# A minibinder against a glutathione S-transferase C-terminal domain protein

The target is a glutathione S-transferase C-terminal domain-containing protein from Sphingosinicellaceae, and the sequence here may be one domain of it. The site is mostly helical, with a mixture of hydrophobic and charged side chains. The binder is a helical miniprotein of 94 residues.

Target sequence: MNTRRQYPGFALAADARADVRRVEALWEEGLARFGGPWLAGPDWGAADIMFTPVASRFTTYDVALSPAAEGLRQRLMAHPFMAEWCAAAETEGHVLARYER

Starting binder: MSEAERRRLRRIKREFFREFRREIERDPDIELLVRLPIAGLYGGSKDPDSPASLLAVTESDLRLLLRLLEEVARETDSEIARKAARVLRRALAQ

Modelled complex:
């Protein structure tokens, strides 16, 4: 479930920005070298799978990204694998909440 | 993120690099996978109280990702997905 958190300083934190820029740079490199729309080229693959948690968190925290990286984030969020990720992560959260009752 | 979790994620980086050493130059998916720890989000944050820690990939994320990756490997017969799952399984078992 989308549980928005308000972090007014999140986008300004130096180490958060550095981590985001490292991911941006890698995404931009893959898209440029291999032609897109996915990280290693025309087919969704293992690299896209491994970045699923990152793309989900970029979405959850409304992280500002370069145009190319934003495009990839949107494509990753639209892929059926992301729906499986979100459903599985939501189930984990529901289990914890039920324990606390 | 705890220091123990950071050490485990650094170990995953080393195991990934070791497992795919010969394939890195020939397969773009593998090259990108080896760079995951370089992005810093797999435990690169230096301050556990920083907002950056909210972007970190946790052990819980990796266990969930492993489960889903195993499904992908089975459904698509993907060798790369099987190898990535093997690395994560080995690292998370320790």
């Amino acid at each position: 479930m989308n549980t928005r958190r308000q972090y007014p300083g999140f986008a300004l934190a130096a180490d958060a920005r550095a981590d985001v820029r490292r991911v941006e740079a890698l995404w931009e490199e893959g898209l440029a070298r291999f032609g897109g729309p996915w990280l290693a080229g025309p087919d969704w693959g293992a690299a896209d799978i491994m970045f699923t948690p990152v793309a989900s968190r970029f979405t959850t925290y409304d992280v500002a990204l370069s145009p190319a990286a934003e495009g990839l984030r949107q494509r990753l969020m639209a892929h059926p694998f992301m729906a499986e990720w979100c459903a599985a992560a939501e189930t984990e959260g529901h289990v914890l909440a039920r324990y606390e009752r | 993120m705890s220091e123990a979790e950071r050490r485990r994620l650094r170990r995953i980086k080393r195991e990934f690099f070791r497992e795919f050493r010969r394939e890195i130059e020939r397969d773009p998916d593998i090259e990108l996978l080896v760079r995951l720890p370089i992005a810093g989000l797999y435990g690169g944050s230096k301050d556990p109280d920083s907002p950056a820690s909210l972007l970190a990939v946790t052990e819980s994320d990796l266990r969930l990702l492993l489960r889903l990756l195993e499904e992908v490997a089975r459904e698509t017969d993907s060798e790369i997905a099987r190898k990535a799952a093997r690395v994560l399984r080995r690292a998370l078992a320790q």

Nothing here is measured: every structure and outcome is a prediction. Each variant makes substitutions in the working design, the best binder so far, and is compared with it.

## Helix 2 and its surroundings

Q: What's the verdict on changing leucine 33 to tyrosine and leucine 41 to tyrosine?

A: Unfavourable, with weaker predicted binding. Neither leucine, both in binder helix 2, has a steady target contact in the starting design. The variant cannot be placed reliably on the target, so contacts do not explain the loss.

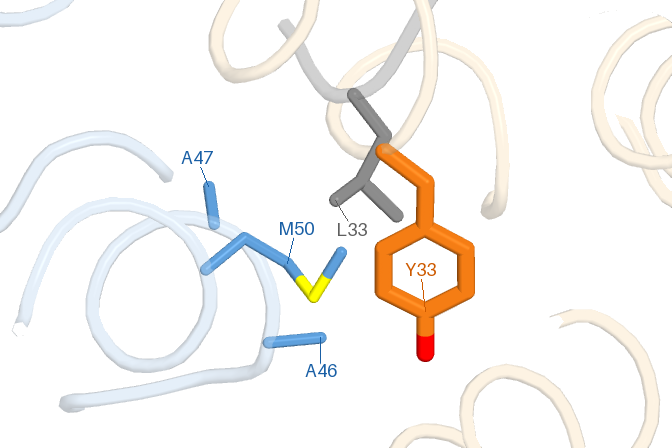
Leucine 33 to tyrosine, with the old side chain gray, the new one orange and target Ala46, Ala47 and Met50 blue. In every panel, a dashed line is a polar contact in that particular model; only those that persist from model to model count as bonds in the text.

Q: Are alanine 39 to leucine and leucine 88 to glutamine tolerated together without loss of affinity?

A: No, predicted affinity falls sharply. Neither binder Ala39 in helix 2 nor Leu88 in helix 4 steadily touches the target, and the variant's binding mode is uncertain. Added bulk at one position or added polarity at the other might disturb the binder's own fold.

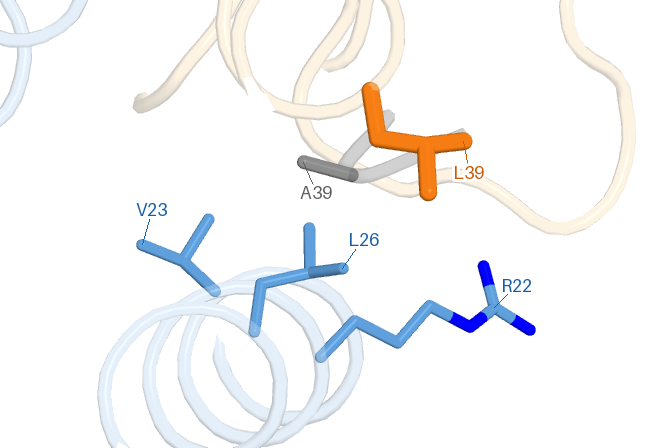
Alanine 39 to leucine, with target Arg22, Val23 and Leu26.

Q: Is alanine 52 to valine an upgrade over the working design?

A: No, it's a predicted downgrade. Binder Ala52, in the loop between helices 2 and 3, only grazes target Asp19. A branched, nonpolar side chain may sit poorly beside that carboxylate, but the variant has no dependable pose to confirm this.

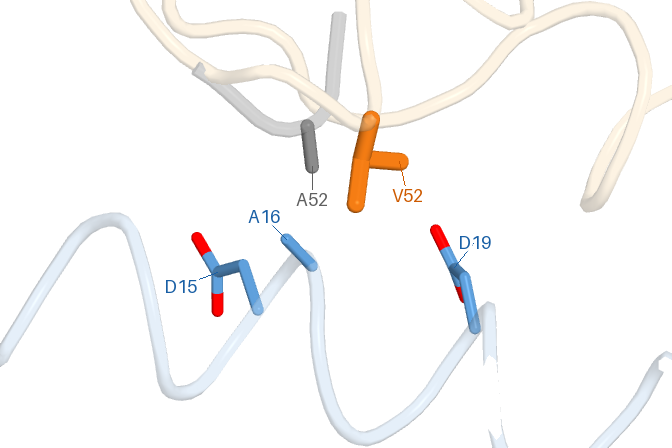
Alanine 52 to valine, with target Asp15, Ala16 and Asp19.

Q: What's the likely effect of leucine 32 to arginine with leucine 41 to phenylalanine?

A: A loss in binding is predicted. Binder Leu32 rests against target Phe34, whereas the arginine lies near target Arg33, pairing two positive charges. Position 41 has no steady contact before or after. The binder shifts, gaining contacts with target Met50 and Leu39 but losing some with target Trp85, along with the salt bridge from its own Arg35 to target Glu29. Repulsion plausibly contributes, though the two substitutions are not separated here.

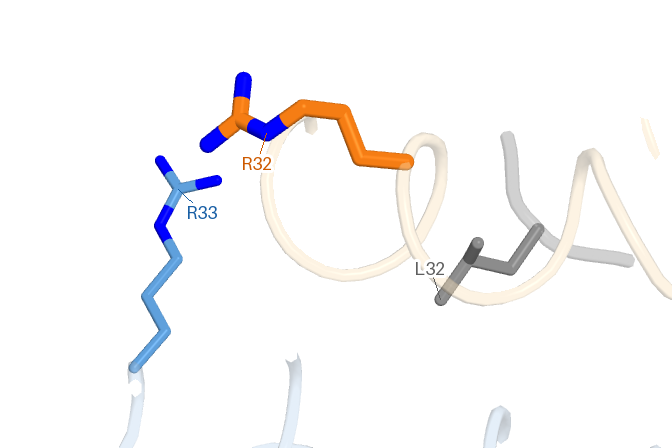
Leucine 32 to arginine, with target Arg33 and the old binder laid onto the new pose.

Q: What's the verdict on aspartate 29 to leucine?

A: Unfavourable: modelled binding weakens. Binder Asp29, in helix 2, has no regular target partner at this stage, and the variant's placement is unclear. The contacts leave the result unexplained.

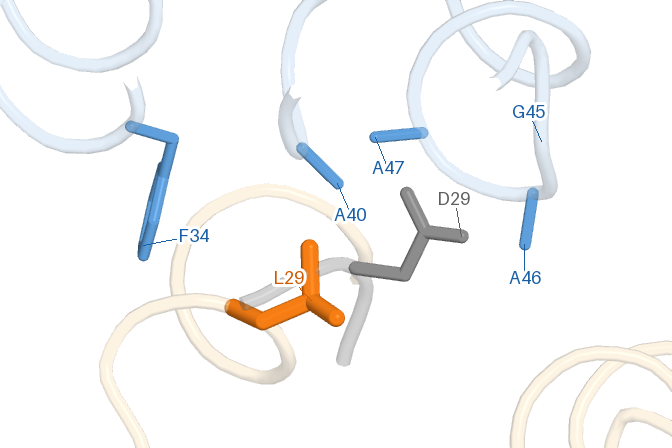
Aspartate 29 to leucine, with target Phe34, Ala40, Gly45, Ala46 and Ala47.

Q: Does the binder tolerate leucine 41 to tyrosine with leucine 69 to glutamine?

A: No, affinity is predicted to drop. Binder Leu69, in helix 3, lies against target Ile49, while binder Leu41 has no steady partner. Polar glutamine may spoil that hydrophobic contact, but with two changes and no reliable pose, neither can be blamed alone. The starting binder remains the working design.

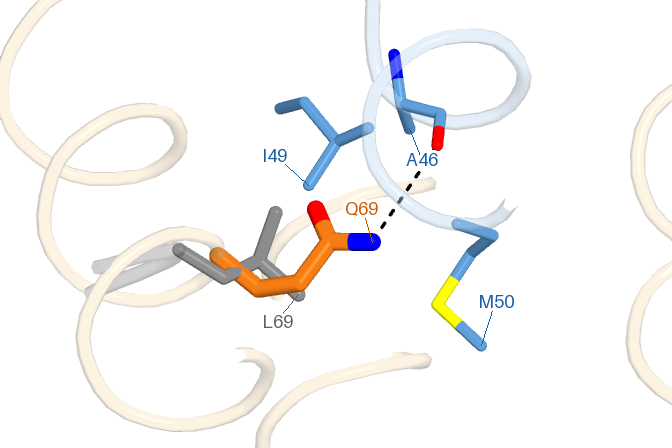
Leucine 69 to glutamine, with target Ala46, Ile49 and Met50.

## Helix 3 and the loop before it

Q: Is leucine 64 to valine with glutamate 71 to arginine an upgrade?

A: Yes, it's a predicted upgrade. Both positions are in helix 3. Binder Glu71 sits near the like charge of target Glu84, and arginine turns that pairing into a salt bridge. The smaller Val64 keeps the leucine's contacts with target Ala88 and Ala89 but exchanges Trp85 for Glu92. The charge reversal is an appealing explanation, although it is not tested alone. Both substitutions join the working design.

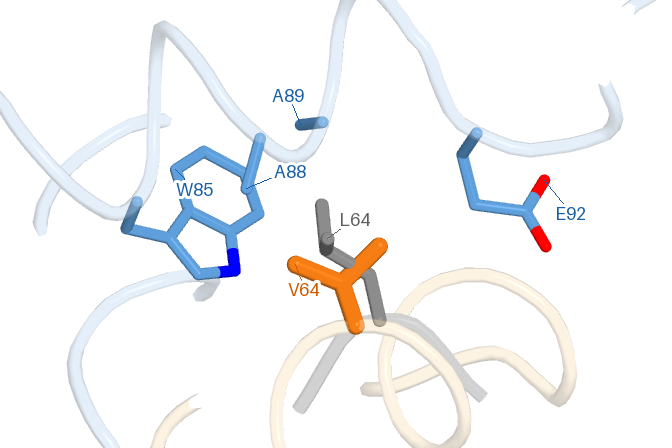
Leucine 64 to valine, with target Trp85, Ala88, Ala89 and Glu92.

Q: What's the likely effect of leucine 55 to methionine?

A: The expected effect is a loss in binding. In the binder's loop, Leu55 nestles against target Arg57 and Phe58. Methionine keeps both and also reaches target Val20 and Tyr61, while binder Val64 trades target Ala89 for Trp85. The wider reach does not account for a loss, though holding a more flexible side chain in place may carry a cost.

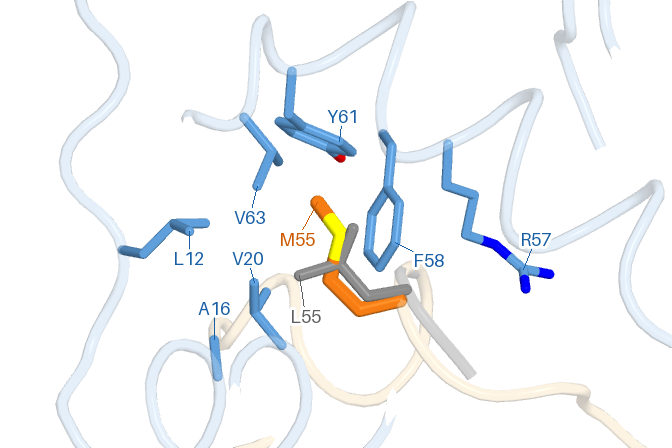
Leucine 55 to methionine, with target residues including Val20, Arg57, Phe58 and Tyr61.

## Helices 2 and 4

Q: What's the verdict on leucine 33 to phenylalanine?

A: Very unfavourable, with much weaker predicted binding. In the current working design, Leu33 fits against target Ala46 and Met50, and phenylalanine retains only Met50. The binder shifts, and despite new contacts elsewhere, its Pro28 and Asp29 come away from target Ala40. The rigid ring may be too bulky for this end of helix 2 to sit closely.

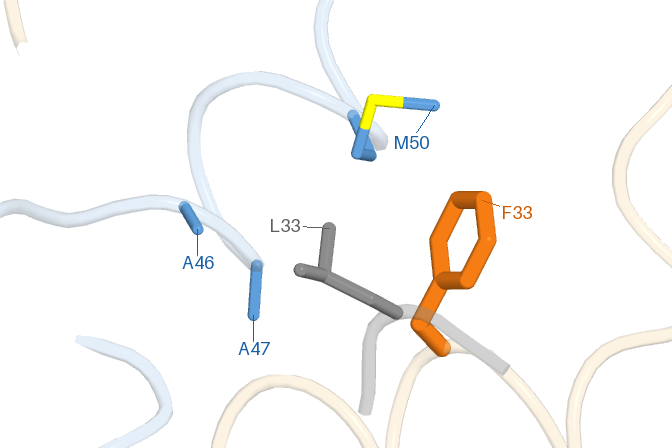
Leucine 33 to phenylalanine, with target Ala46, Ala47 and Met50.

Q: Is leucine 33 to tyrosine, by itself, tolerated without loss of affinity?

A: No, computed affinity declines. The tyrosine merely brushes target Ala46 and Ala47, giving up leucine's packing against Ala46 and Met50. Binder Pro28 and Asp29 again lose target Ala40. Together, the two aromatic variants suggest that this spot suits a smaller, aliphatic side chain.

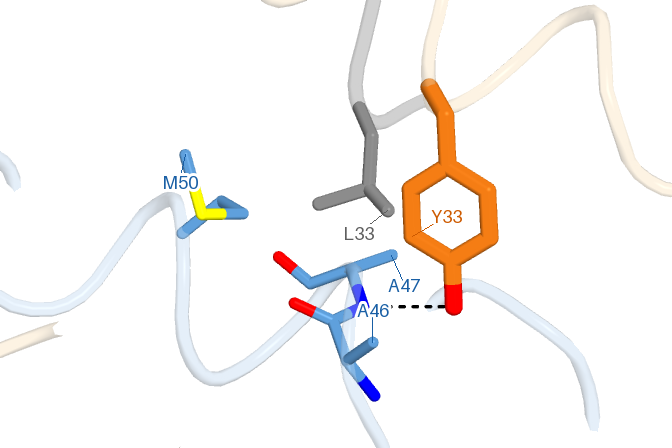
Leucine 33 to tyrosine, with target Ala46, Ala47 and Met50.

Q: Does glutamate 31 to arginine with isoleucine 80 to valine upgrade the working design?

A: No, it's a large predicted downgrade. Binder Glu31, in helix 2, lies near the like charge of target Glu29 but also forms a salt bridge with target Arg33. Arginine holds on to neither, and the pose changes. Position 80, in helix 4, only skims target Ala46 either way. The lost bridge may matter, but an effect of valine on the binder's own packing cannot be excluded.

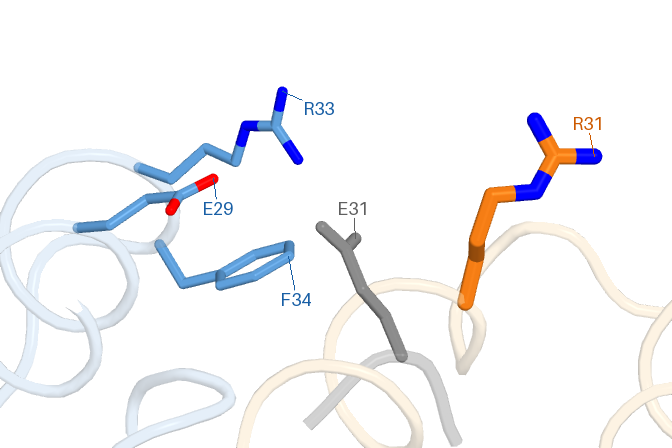
Glutamate 31 to arginine, with target Glu29, Arg33 and Phe34.

Q: What's the likely effect of alanine 81 to valine?

A: A gain in binding is predicted. Binder Ala81, in helix 4, makes no steady contact, whereas valine reaches target Ala46. Binder Asp61 and Val64 also settle against target Trp85. The two extra methyl groups probably fill a small gap at the interface. Val81 is carried forward.

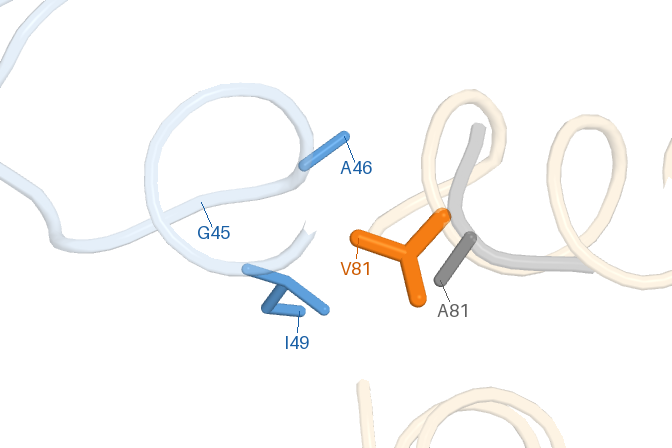
Alanine 81 to valine, with target Gly45, Ala46 and Ile49.

## The loop and its flanking helices

Q: What's the verdict on proline 51 to phenylalanine with leucine 55 to phenylalanine?

A: Neutral: predicted binding is about the same. Binder loop position 51 switches from target Phe10 to Asp19. At position 55, the ring keeps target Arg57 and Tyr61 and adds Ala16, Val20, Phe58 and Val63, but a backbone hydrogen bond to Arg57 disappears. Gains and losses may cancel, and neither substitution is kept.

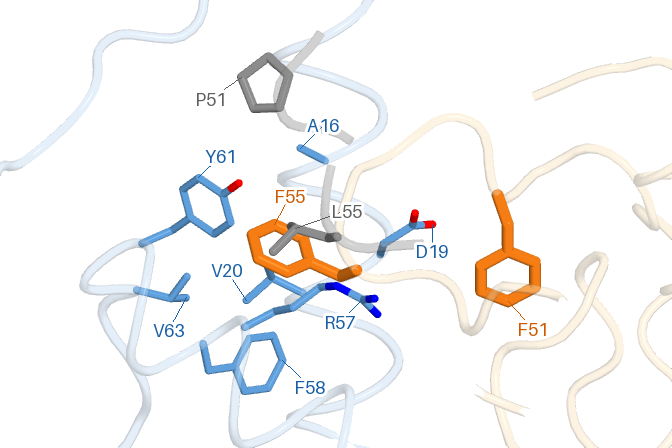
Leucine 55 to phenylalanine and proline 51 to phenylalanine, with target residues including Asp19, Val20, Arg57, Phe58 and Tyr61.

Q: Are glycine 44 to asparagine and aspartate 61 to valine tolerated together?

A: No, the prediction is for lower affinity. Binder Gly44, in the loop, lightly touches target Asp15 and Asp19, while asparagine finds no steady partner. In helix 3, valine contacts target Pro53 and Trp85 but cannot replace the salt bridge from binder Asp61 to target Arg57. Losing that charge pair, glycine's backbone freedom, or both could explain the result.

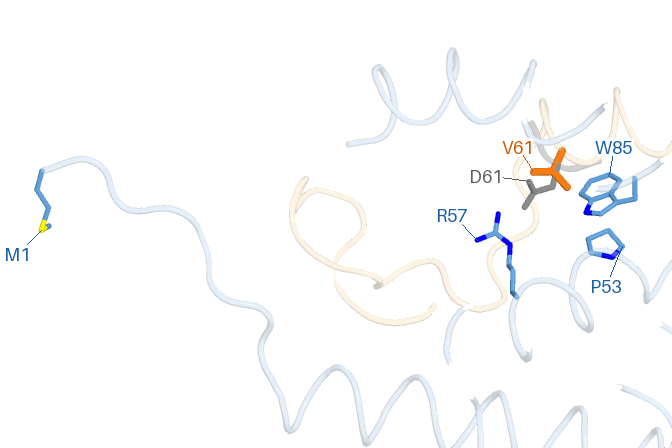
Aspartate 61 to valine, with target Met1, Pro53, Arg57 and Trp85.

Q: Is leucine 32 to arginine, on its own, an upgrade?

A: No, it's a steep downgrade in modelled binding. Binder Leu32 lies against target Glu29 and Phe34, and arginine keeps only Phe34. Binder Leu55 also loses its packing with target Arg57. Both variants with arginine at position 32 fare worse, suggesting that this patch beside the positive target Arg33 prefers a hydrophobic partner.

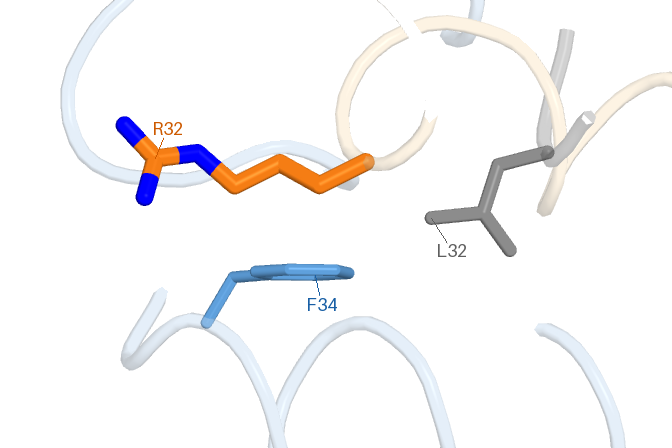
Leucine 32 to arginine, with target Phe34 and the old binder laid onto the new pose.

Q: What's the likely effect of proline 37 to serine with serine 45 to lysine?

A: A large gain in binding is predicted. Binder position 37, in helix 2, touches target Met50 either way, and loop position 45 swaps a glancing contact with target Asp15 for equally light ones with Asp19 and Arg22. More changes elsewhere: binder Gly44 gains a backbone hydrogen bond to target Arg22, and binder Pro51 and Leu54 meet target Asp15 and Ala16, respectively. Binder Arg35 loses its salt bridge to target Glu29, and binder Leu54 its backbone hydrogen bond to target Arg57.

Proline disrupts helical hydrogen bonding, so removing it may let the helix and loop sit better, but neither substitution is isolated. Both are kept.

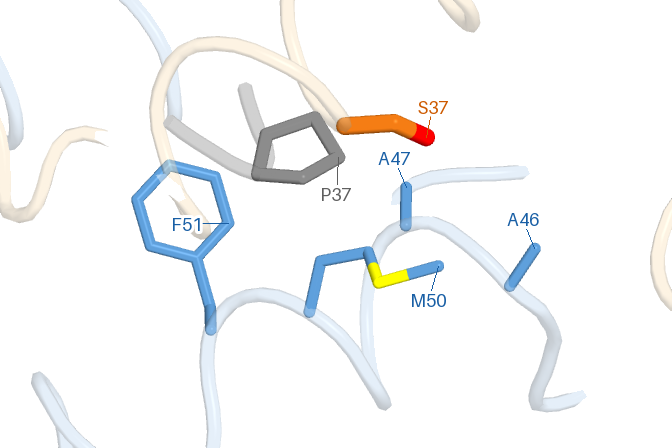
Proline 37 to serine, with target Ala46, Ala47, Met50 and Phe51.

## The whole interface

The best design combines proline 37 to serine, serine 45 to lysine, leucine 64 to valine, glutamate 71 to arginine and alanine 81 to valine. It is predicted to bind far better than the starting binder, and its interface is modelled with confidence.

Final binder: MSEAERRRLRRIKREFFREFRREIERDPDIELLVRLSIAGLYGGKKDPDSPASLLAVTESDLRVLLRLLERVARETDSEIVRKAARVLRRALAQ

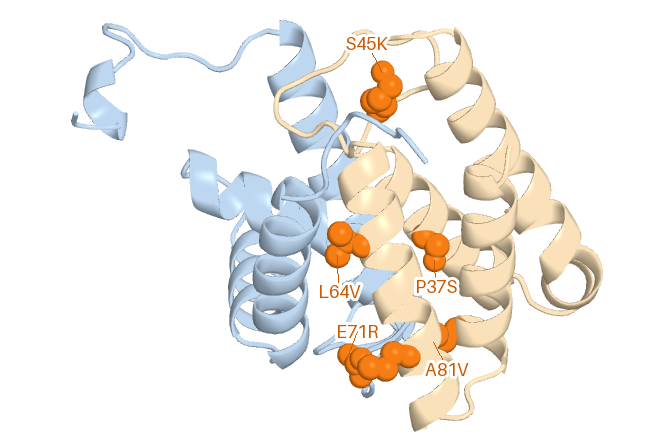
The final complex, with the target pale blue, the binder pale orange and side chains that differ from the start as orange spheres.

The predictions favour a hydrophobic face built mainly from aliphatic side chains. Binder Leu32 and Leu33 cover target Phe34, while binder Leu65, Leu68, Leu69 and Val72 line the surface around target Ile49, Phe81 and Trp85. Valine suits binder position 81, opposite target Ala46, and also fits at 64, opposite target Ala88 and Ala89. In the loop, leucine suffices at binder position 55, against target Val20 and Phe58, and the backbone at binder Gly44 and Ala56 forms hydrogen bonds to target Arg22 and Arg57, respectively.

Around that face, the favoured design pairs opposite charges: binder Asp29 with target Arg33, binder Asp61 with target Arg57, binder Arg67 with target Glu92, and binder Arg71 with target Glu84. Binder Ser37 and Lys45 are favoured as a pair, as are Val64 and Arg71.

The predictions argue against arginine at binder position 32, aromatic rings at 33, leucine at 29, valine at 52 and methionine at 55. Paired substitutions also suggest, less firmly, keeping the acidic side chains at 31 and 61 and a hydrophobic one at 69.